User: The target is a YceD family protein from an unclassified Limnohabitans.

Target sequence: MQTPKNLHNLDIKAFAKAQTHLTGDTPVAAFERLAADCSGELTGHVSWVAQGAIDPEQRGKEDVWLHLEAKATVPLTCQRCLHPVPVALLIEQDFRFVADEATALAQDDASDEDLLVLEDSFDLMALIEDELLMGLPLVPMHEACLSERAPTSEEEEAILAEVKPNPFAVLASLKTGRH

Starting nanobody, numbered sequentially along the chain: EVQLVESGGGLVQAGDSLRLSCTASGRTSDIRATAWFRQAPGKEREFVSVIMWRSGLTDYADSVRGRFSISADSAKNTVYLQMNSLKPEDTAVYYCAVVPKSRKYITLDAKNAYHWGQGTQVTVSS

Predicted complex (target, then binder):
Amino acid sequence: MQTPKNLHNLDIKAFAKAQTHLTGDTPVAAFERLAADCSGELTGHVSWVAQGAIDPEQRGKEDVWLHLEAKATVPLTCQRCLHPVPVALLIEQDFRFVADEATALAQDDASDEDLLVLEDSFDLMALIEDELLMGLPLVPMHEACLSERAPTSEEEEAILAEVKPNPFAVLASLKTGRH
Amino acid sequence: EVQLVESGGGLVQAGDSLRLSCTASGRTSDIRATAWFRQAPGKEREFVSVIMWRSGLTDYADSVRGRFSISADSAKNTVYLQMNSLKPEDTAVYYCAVVPKSRKYITLDAKNAYHWGQGTQVTVSS
């Protein structure tokens, strides 16, 4: 179970019945909606674990369950200084699959786990992305932006690396035409 | 409520190792994750490492990956940070923090951790 196509089109019932355990390490850039919320260069990866089970809490119903863990650090735009701020995300969630949306709505408030509607084809990568998006802070900010403190040598090098190969280099060339 | 006690800091030479401990007491059954952060003079508090209590899932900041190792002893309610190949750049106050089970989504940002220890100083001389 290591083909990328199968991760977008899983038989979640079979996955759960087999008690399948998958792990992955997927580039952040492969998650298009998550990547669209990021700023700066996307070099990080999402590490994730997916574990299927049937009725793991012995509730007496043979429901399909999925345990999901994911971790990533993503660069977001600081809402104070507008420069990138690394944000670490950590997701640990249990999902129980139900027959229809009405059941999911009826049981949502009573369940610690999240409820999903059982379908013939399940997109695990989309679920991982949905959960990461739900984990994003509403107002990402540095604790103290560089304009409020002296940068370290590492921070200064990282800032210069991100700036030099951008359109402002063209503007700097026009100004350096004053030499 | 949860109380955290860090220990194991000290003064060492570059290349040395240290092991930090974070022992939790009180409502320890309400812990989802334990993380280490550090704050060097003139810098913001930054994420170092995290462990999830249920799964044992770990993560590390890039600056320490491969050198630091986090582990947990659930019988002692204690999380350890083994720090190998220490560099002067690792000099900081190290804080442990716990993330309660009530948090559905976790951002490992210094603004979002709920319970902090008082910190332990690590100084690495060259």
């Amino acid at each position: 179970m290591q083909t990328p196509k199968n991760l977008h089109n899983l038989d979640i019932k079979a996955f759960a019945k087999a008690q399948t355990h998958l792990t992955g390490d997927t580039p952040v850039a492969a998650f298009e909606r998550l990547a669209a919320d990021c700023s700066g260069e996307l070099t990080g990866h999402v590490s994730w674990v997916a574990q299927g089970a049937i009725d793991p809490e012995q509730r007496g119903k043979e429901d399909v369950w999925l345990h999901l863990e994911a971790k990533a650090t993503v660069p977001l735009t600081c809402q104070r200084c507008l420069h990138p701020v690394p944000v670490a995300l950590l997701i640990e969630q249990d999902f129980r699959f139900v027959a229809d949306e009405a059941t999911a709505l009826a049981q949502d408030d009573a369940s610690d786990e999240d409820l999903l509607v059982l379908e013939d084809s399940f997109d695990l990568m989309a679920l991982i992305e949905d959960e990461l998006l739900m984990g994003l802070p509403l107002v990402p900010m540095h604790e103290a932006c560089l304009s409020e403190r002296a940068p370290t040598s590492e921070e200064e090098e990282a800032i210069l690396a991100e700036v030099k190969p951008n359109p402002f280099a063209v503007l700097a060339s026009l100004k350096t035409g004053r030499h | 409520e949860v109380q955290l006690v860090e220990s194991g800091g000290g003064l060492v030479q570059a290349g040395d190792s240290l092991r930090l401990s974070c022992t939790a007491s009180g409502r320890t059954s309400d812990i989802r994750a334990t993380a280490w952060f550090r704050q060097a003079p003139g810098k913001e508090r930054e994420f170092v490492s995290v462990i999830m209590w249920r799964s044992g899932l770990t993560d590390y900041a890039d600056s320490v990956r491969g050198r630091f190792s986090i582990s947990a002893d659930s019988a002692k309610n204690t999380v350890y940070l083994q720090m190998n190949s220490l560099k002067p750049e690792d000099t900081a106050v190290y804080y442990c923090a716990v993330v309660p089970k009530s948090r559905k989504y976790i951002t490992l940002d210094a603004k979002n951790a709920y319970h902090w220890g008082q910190g332990t100083q690590v100084t690495v001389s060259s």

Expert: All structures and outcomes here are computed, so they are plausible predictions that no experiment has checked.

User: The first round pairs Met52Arg with Ala110Gly. The binder's Met52, in CDR2, packs against target Leu90 and Glu92, while Ala110, in CDR3, grazes target Glu143. What happens?

Expert: Predicted affinity falls sharply, and the model finds no reliable pose. A charge beside target Leu90 may be costly, or glycine may loosen the loop. The starting design stays.

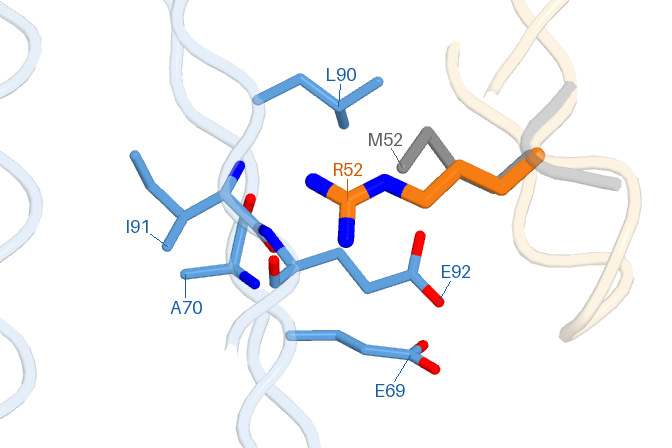
Met52Arg overlaid on the earlier pose near target Leu90 and Glu92, with the old side chain gray, the new one orange and target residues blue. These views use one predicted model apiece and draw its polar contacts as dashes; a bond that most other predictions lack is treated as absent in the text.

User: What about Arg54Ile, Asp59Glu, Tyr105Phe and Leu108Phe? In CDR2, Arg54 forms salt bridges with target Glu92 and Asp94, and Asp59 touches target Lys71. In CDR3, Tyr105 packs against target Ile91, Glu131, Met134 and Gly135 and hydrogen-bonds to Glu131, while Leu108 pairs backbones with target Ala88.

Expert: Together they bring a steep fall in predicted affinity, with no dependable pose. Losing the tyrosine hydroxyl and the arginine charge could both matter, but no swap is isolated.

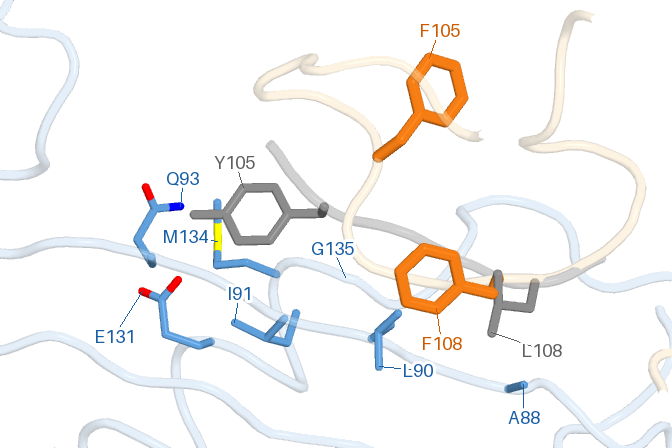
Tyr105Phe and Leu108Phe overlaid on the earlier pose near target Ala88, Glu131 and Met134.

User: And Thr58Ser? This CDR2 threonine hydrogen-bonds to target Lys71 through its backbone.

Expert: Predicted affinity is about level, so the swap is not kept. Ser58 has no steady contact, and the packing around target Leu90 and Glu92 rearranges. The threonine's methyl group appears dispensable.

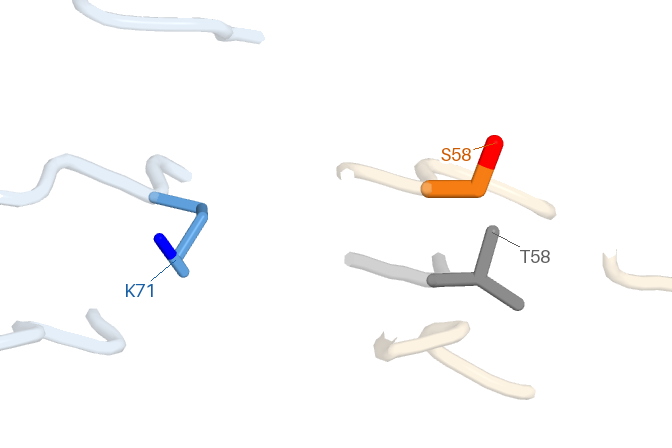
Thr58Ser beside target Lys71.

User: Next is Leu57Tyr, where the CDR2 leucine rests on target Glu69 and Leu90.

Expert: Here predicted affinity falls. Tyr57 keeps target Leu90 but loses Glu69, and the binder's Glu44 and Arg65 end up near like charges, target Glu143 and Lys71 respectively. The rigid ring probably fits less well than leucine.

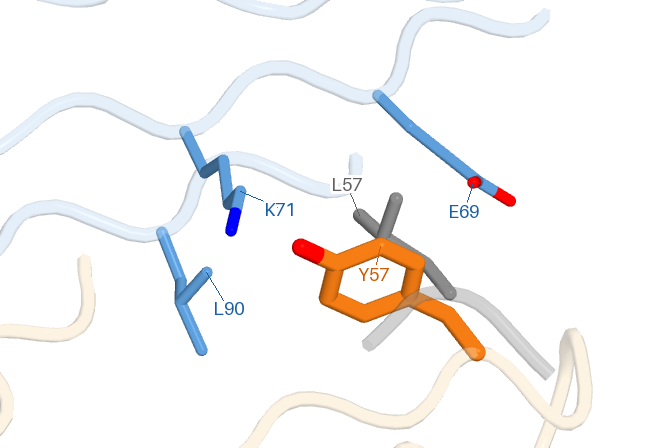
Leu57Tyr with target Glu69, Lys71 and Leu90.

User: What does Arg54Ser do, given the arginine's salt bridges to target Glu92 and Asp94?

Expert: It leaves predicted affinity essentially unchanged and is not carried forward. The pose shifts, and Ser54 hydrogen-bonds to target Glu69 and Glu92, which may make up for the salt bridges.

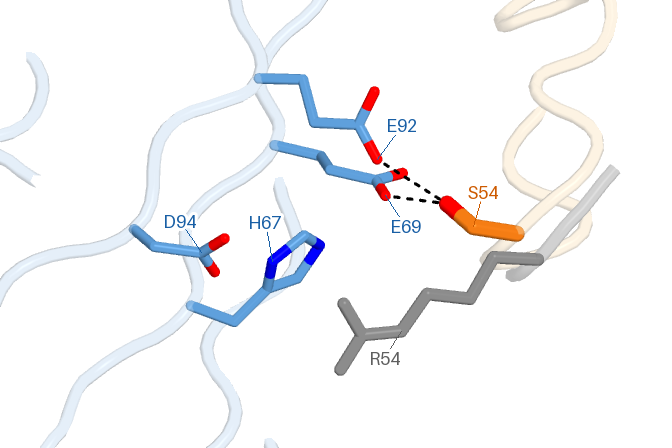
Arg54Ser among target Glu69, Glu92 and Asp94.

User: Now Asp59Asn with Tyr105Ile. Asp59 lies against target Lys71, and Tyr105 spans target Ile91, Glu131, Met134 and Gly135.

Expert: The pair makes predicted affinity fall. Asn59 hydrogen-bonds to the backbone of target Ala72 and Leu89, but Ile105 touches only target Met134, and the binder's Ile106 loses its packing and backbone bond with target Leu90. That suggests the tyrosine anchors CDR3, although position 59 may contribute.

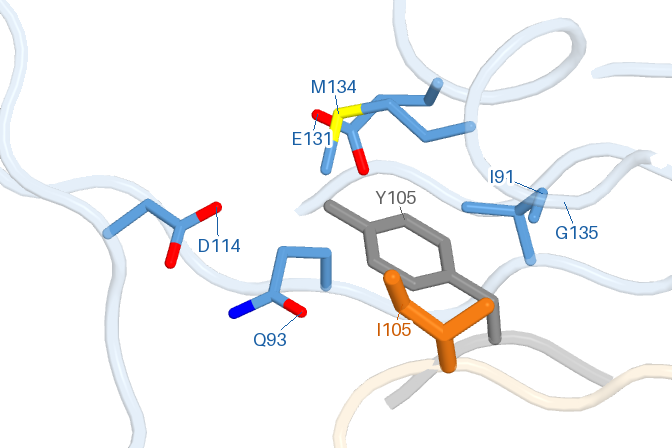
Tyr105Ile near target Ile91, Glu131, Met134 and Gly135.

User: How about Val50Met and Met52Trp? Both original CDR2 residues pack against target Leu90, and Met52 also meets Glu92.

Expert: Predicted affinity falls a long way, and no convincing pose emerges. Two larger side chains may overcrowd the space around target Leu90.

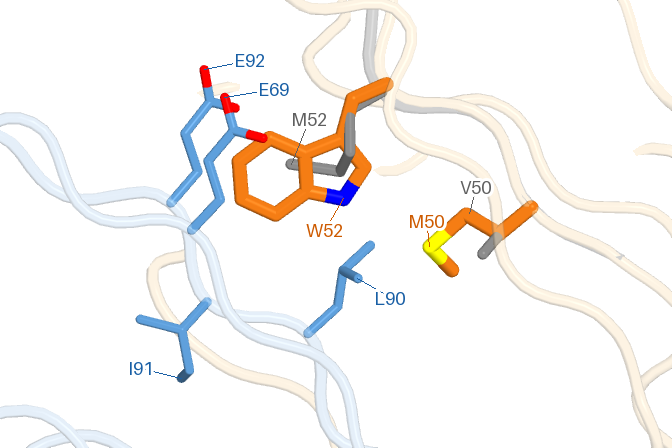
Val50Met and Met52Trp overlaid on the earlier pose near target Leu90 and Glu92.

User: And Val50Tyr alone, replacing the valine that touches target Leu90?

Expert: There is a large fall in predicted affinity, again without a trustworthy pose. Extra bulk at position 50 seems enough to disrupt the fit.

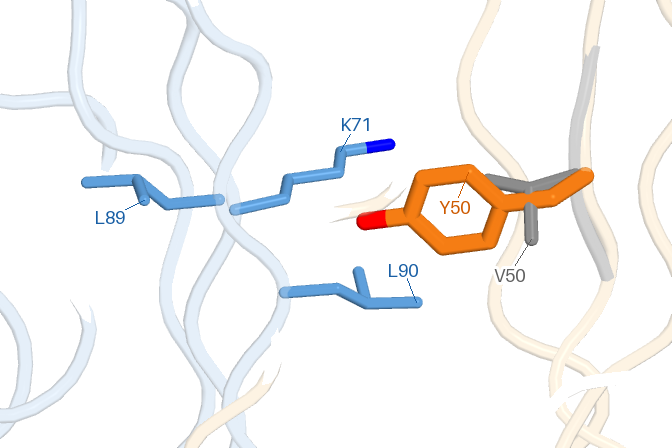
Val50Tyr overlaid on the earlier pose near target Lys71, Leu89 and Leu90.

User: The next round makes Asp109Thr and Ala113Phe in CDR3. Asp109 only brushes target Met141, and Ala113 has no steady contact.

Expert: Predicted affinity rises, making this the best design so far. Thr109 just grazes target Glu143 and Phe113 makes no lasting contact, so the contacts do not explain the gain. Removing a negative charge near that glutamate might help, as might a change in loop shape.

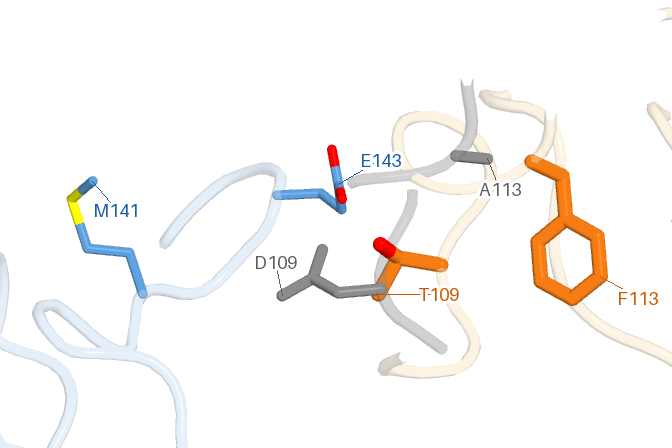
Asp109Thr and Ala113Phe with target Met141 and Glu143.

User: On that new design, Leu57 packs against target Lys71. What does Leu57Glu do?

Expert: Despite the neighboring positive charge, predicted affinity falls steeply and the pose becomes uncertain. Leucine probably uses the lysine's hydrocarbon stem, whereas glutamate is less hydrophobic and could be repelled by target Glu69.

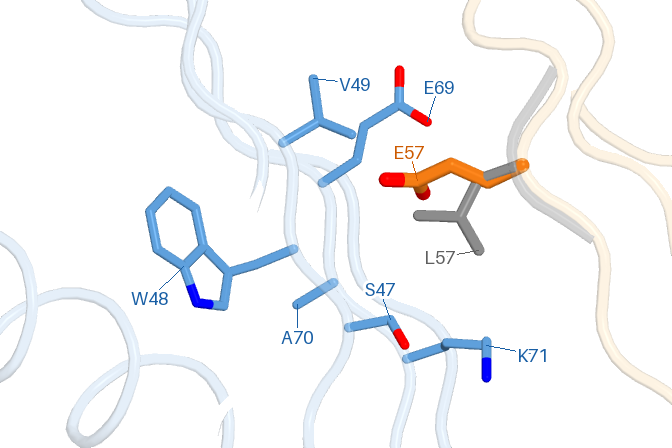
Leu57Glu overlaid on the earlier pose near target Val49, Glu69 and Lys71.

User: Val50Leu adds one carbon to the side chain touching target Leu90. How does it fare?

Expert: Predicted affinity falls sharply. Leu50 still meets target Leu90, so contacts alone do not account for it. With methionine and tyrosine also faring badly, the site seems sized for a small, branched valine.

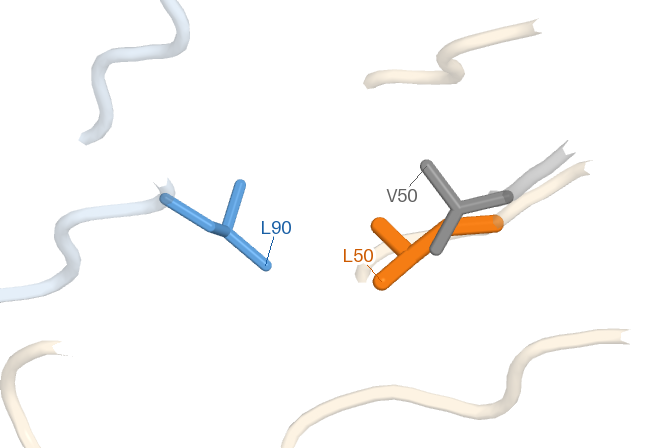
Val50Leu beside target Leu90.

User: What about Thr107Ile? The CDR3 threonine makes only glancing contact with target Val87, Ala88, Leu89, Gly135 and Pro137.

Expert: With this swap predicted affinity rises, and it joins the best design so far. Ile107 packs against target Pro137. Isoleucine keeps threonine's branching but replaces the hydroxyl with hydrocarbon, which likely suits this nonpolar patch.

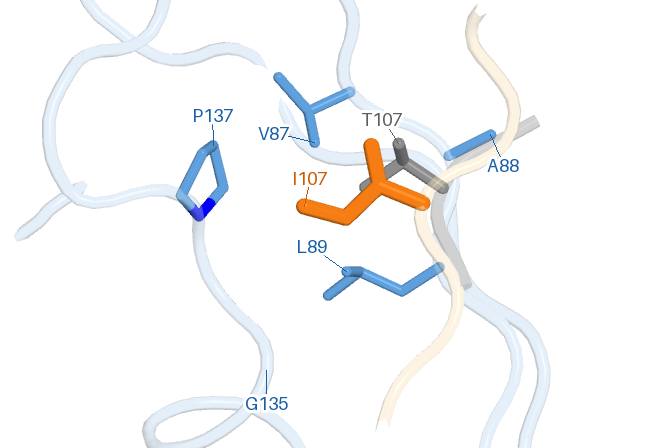
Thr107Ile among target Val87, Leu89 and Pro137.

User: Now Asp59Trp, Lys104Ser, Tyr105Trp and Ile106Trp. Asp59 touches target Lys71. In CDR3, Lys104 packs against target Gln93 and forms a salt bridge with Asp114, Tyr105 hydrogen-bonds to target Glu131, and Ile106 pairs backbones with target Leu90.

Expert: The fall in predicted affinity is large, and the model cannot place the binder reliably. Three tryptophans may be too bulky, and serine cannot form the salt bridge, but their effects cannot be separated.

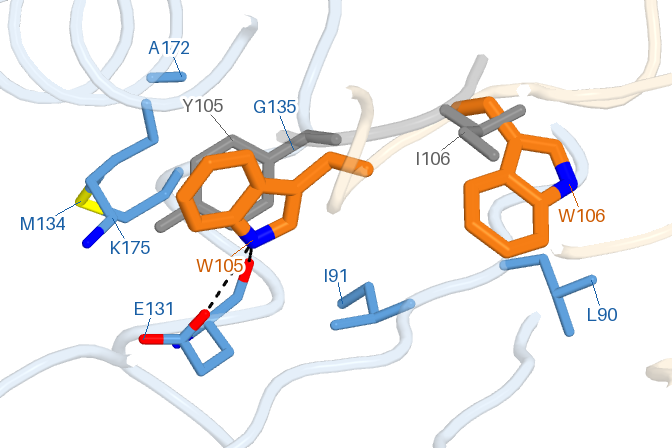
Tyr105Trp and Ile106Trp near target Leu90, Glu131 and Met134.

User: In the best design so far, Arg54 has a salt bridge to target Asp94. What happens with Arg54Phe?

Expert: Predicted affinity falls. Phe54 packs against target His67 and Glu69 instead. Since serine is tolerated, the problem is probably a side chain unable to hydrogen-bond in polar surroundings, more than the missing charge.

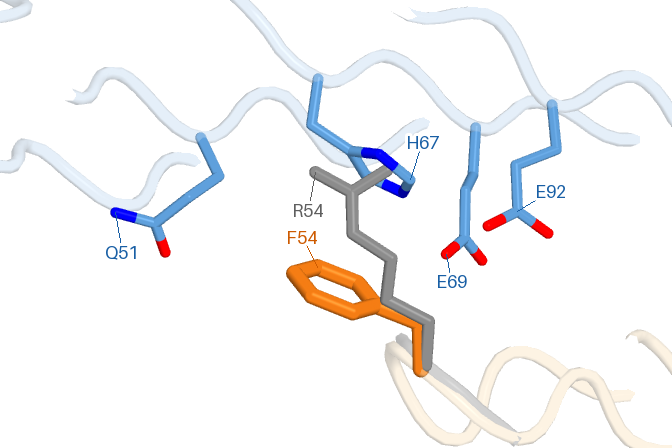
Arg54Phe near target His67, Glu69 and Glu92, with the old binder overlaid on the new pose.

User: Next come Arg32Gln, Thr58Ser, Asp59Glu and Leu108Pro. Arg32, in CDR1, has a salt bridge and a hydrogen bond to target Glu92. Thr58 and Asp59 contact target Lys71, and Leu108 packs on target Ala88 and Leu90, with a backbone bond to Ala88.

Expert: This combination makes predicted affinity rise and becomes the best design so far. Glu59 forms a salt bridge with target Lys71 and hydrogen bonds with Thr73, while Ser58 only skims Lys71. Gln32 hydrogen-bonds to target Glu92. Pro108, which has no backbone NH, gives up the bond to target Ala88 but keeps the packing. Leu57 also gains target Ser47 and Val49.

Glutamate's longer reach is a plausible cause, but no swap can take sole credit, and Asp59Glu is also part of the second round's losing combination.

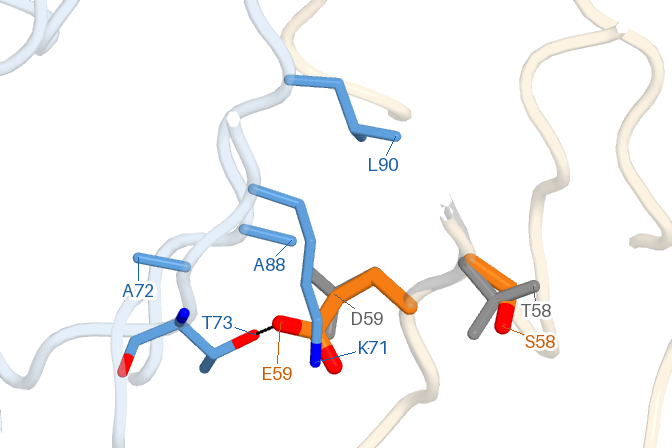
Asp59Glu and Thr58Ser near target Lys71 and Thr73, with the old binder overlaid on the new pose.

User: What about Arg54Tyr, Leu57Tyr, Glu59Ser and Tyr105Phe? Arg54 now hydrogen-bonds to target His67, and Leu57 covers target Ser47, Val49, Glu69, Ala70 and Lys71. Glu59 bonds to target Lys71 and Thr73, and Tyr105 to target Glu131.

Expert: Predicted affinity falls heavily, with no credible pose. The swaps remove the groups that bond to target Lys71 and Glu131, and Leu57Tyr is unfavorable on its own, so the cost may be shared.

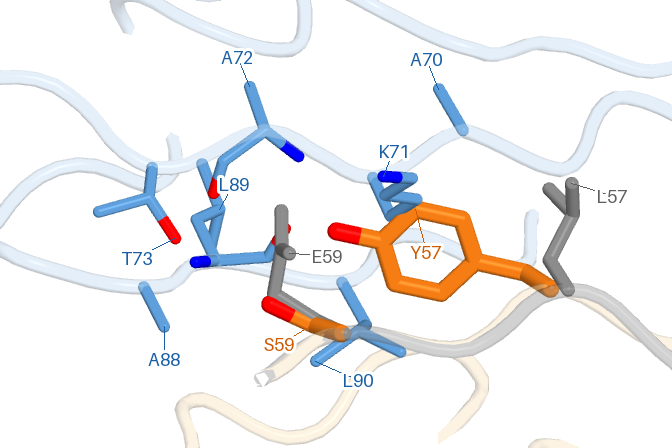
Leu57Tyr and Glu59Ser overlaid on the earlier pose near target Lys71, Thr73 and Leu90.

User: And Ala110Arg, where the alanine currently has no steady target contact?

Expert: The result is a fall in predicted affinity. Arg110 gains a salt bridge with target Glu143, so the contacts leave this unexplained. An exposed charge pair may repay too little of the cost of restraining a long side chain.

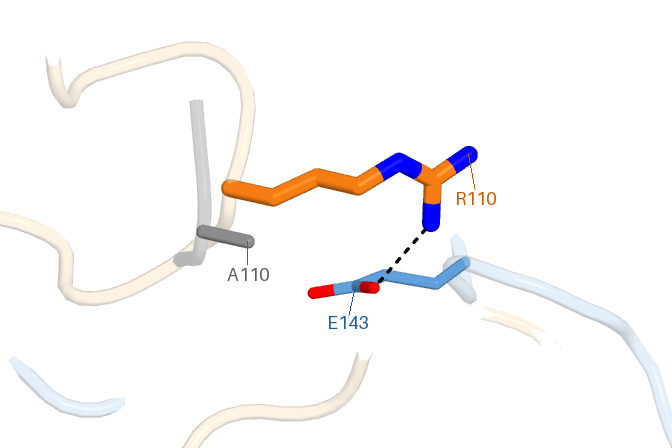
Ala110Arg beside target Glu143.

User: What does Arg54His do, with the arginine packed against and hydrogen-bonded to target His67?

Expert: Predicted affinity holds steady, so arginine stays. His54 packs against target His67 and Glu69 and hydrogen-bonds to Glu69. Like serine, it may be tolerated because it offers a polar bond.

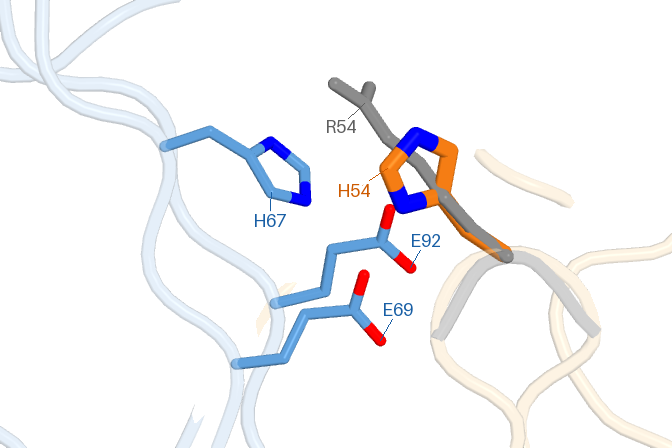
Arg54His with target His67, Glu69 and Glu92.

User: Which design comes out best overall?

Expert: The one carrying Arg32Gln, Thr58Ser, Asp59Glu, Thr107Ile, Leu108Pro, Asp109Thr and Ala113Phe. Its predicted affinity is far above the starting design's, and its interface is modelled with confidence.

Final sequence: EVQLVESGGGLVQAGDSLRLSCTASGRTSDIQATAWFRQAPGKEREFVSVIMWRSGLSEYADSVRGRFSISADSAKNTVYLQMNSLKPEDTAVYYCAVVPKSRKYIIPTAKNFYHWGQGTQVTVSS

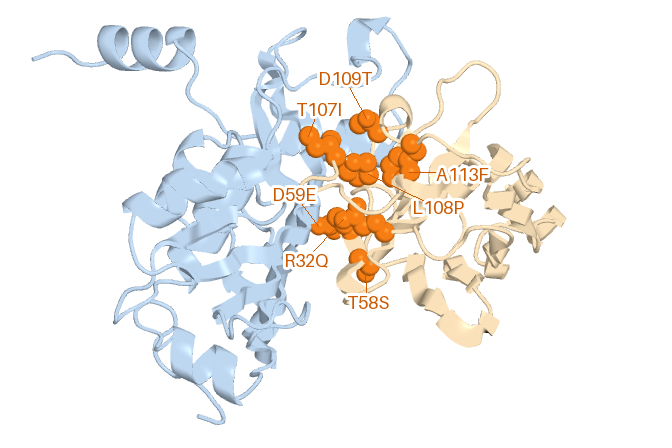
The final complex, with the target pale blue, the binder pale orange and side chains that differ from the start as orange spheres.

User: So what does this target want from a binder?

Expert: The predictions favor compact hydrophobic side chains around target Leu90, supplied by the binder's Val50, Met52 and Pro108, with Leu57 on the neighboring strands. In CDR3, they favor Ile107 against target Pro137, and Lys104 and Ile106 pairing backbones with target Glu92 and Leu90. Tyr105 looks like an anchor at the helix bearing target Glu131 and Met134, although it is never swapped alone.

The polar contacts in the best design include Glu59 with target Lys71 and Thr73, Gln32 with target Glu92, and Lys104 with target Asp114. Binder position 54 accepts arginine, serine or histidine, all able to hydrogen-bond. The predictions argue against enlarging Val50, putting tyrosine or glutamate at 57, placing phenylalanine at 54, or reaching for target Glu143 with arginine at 110.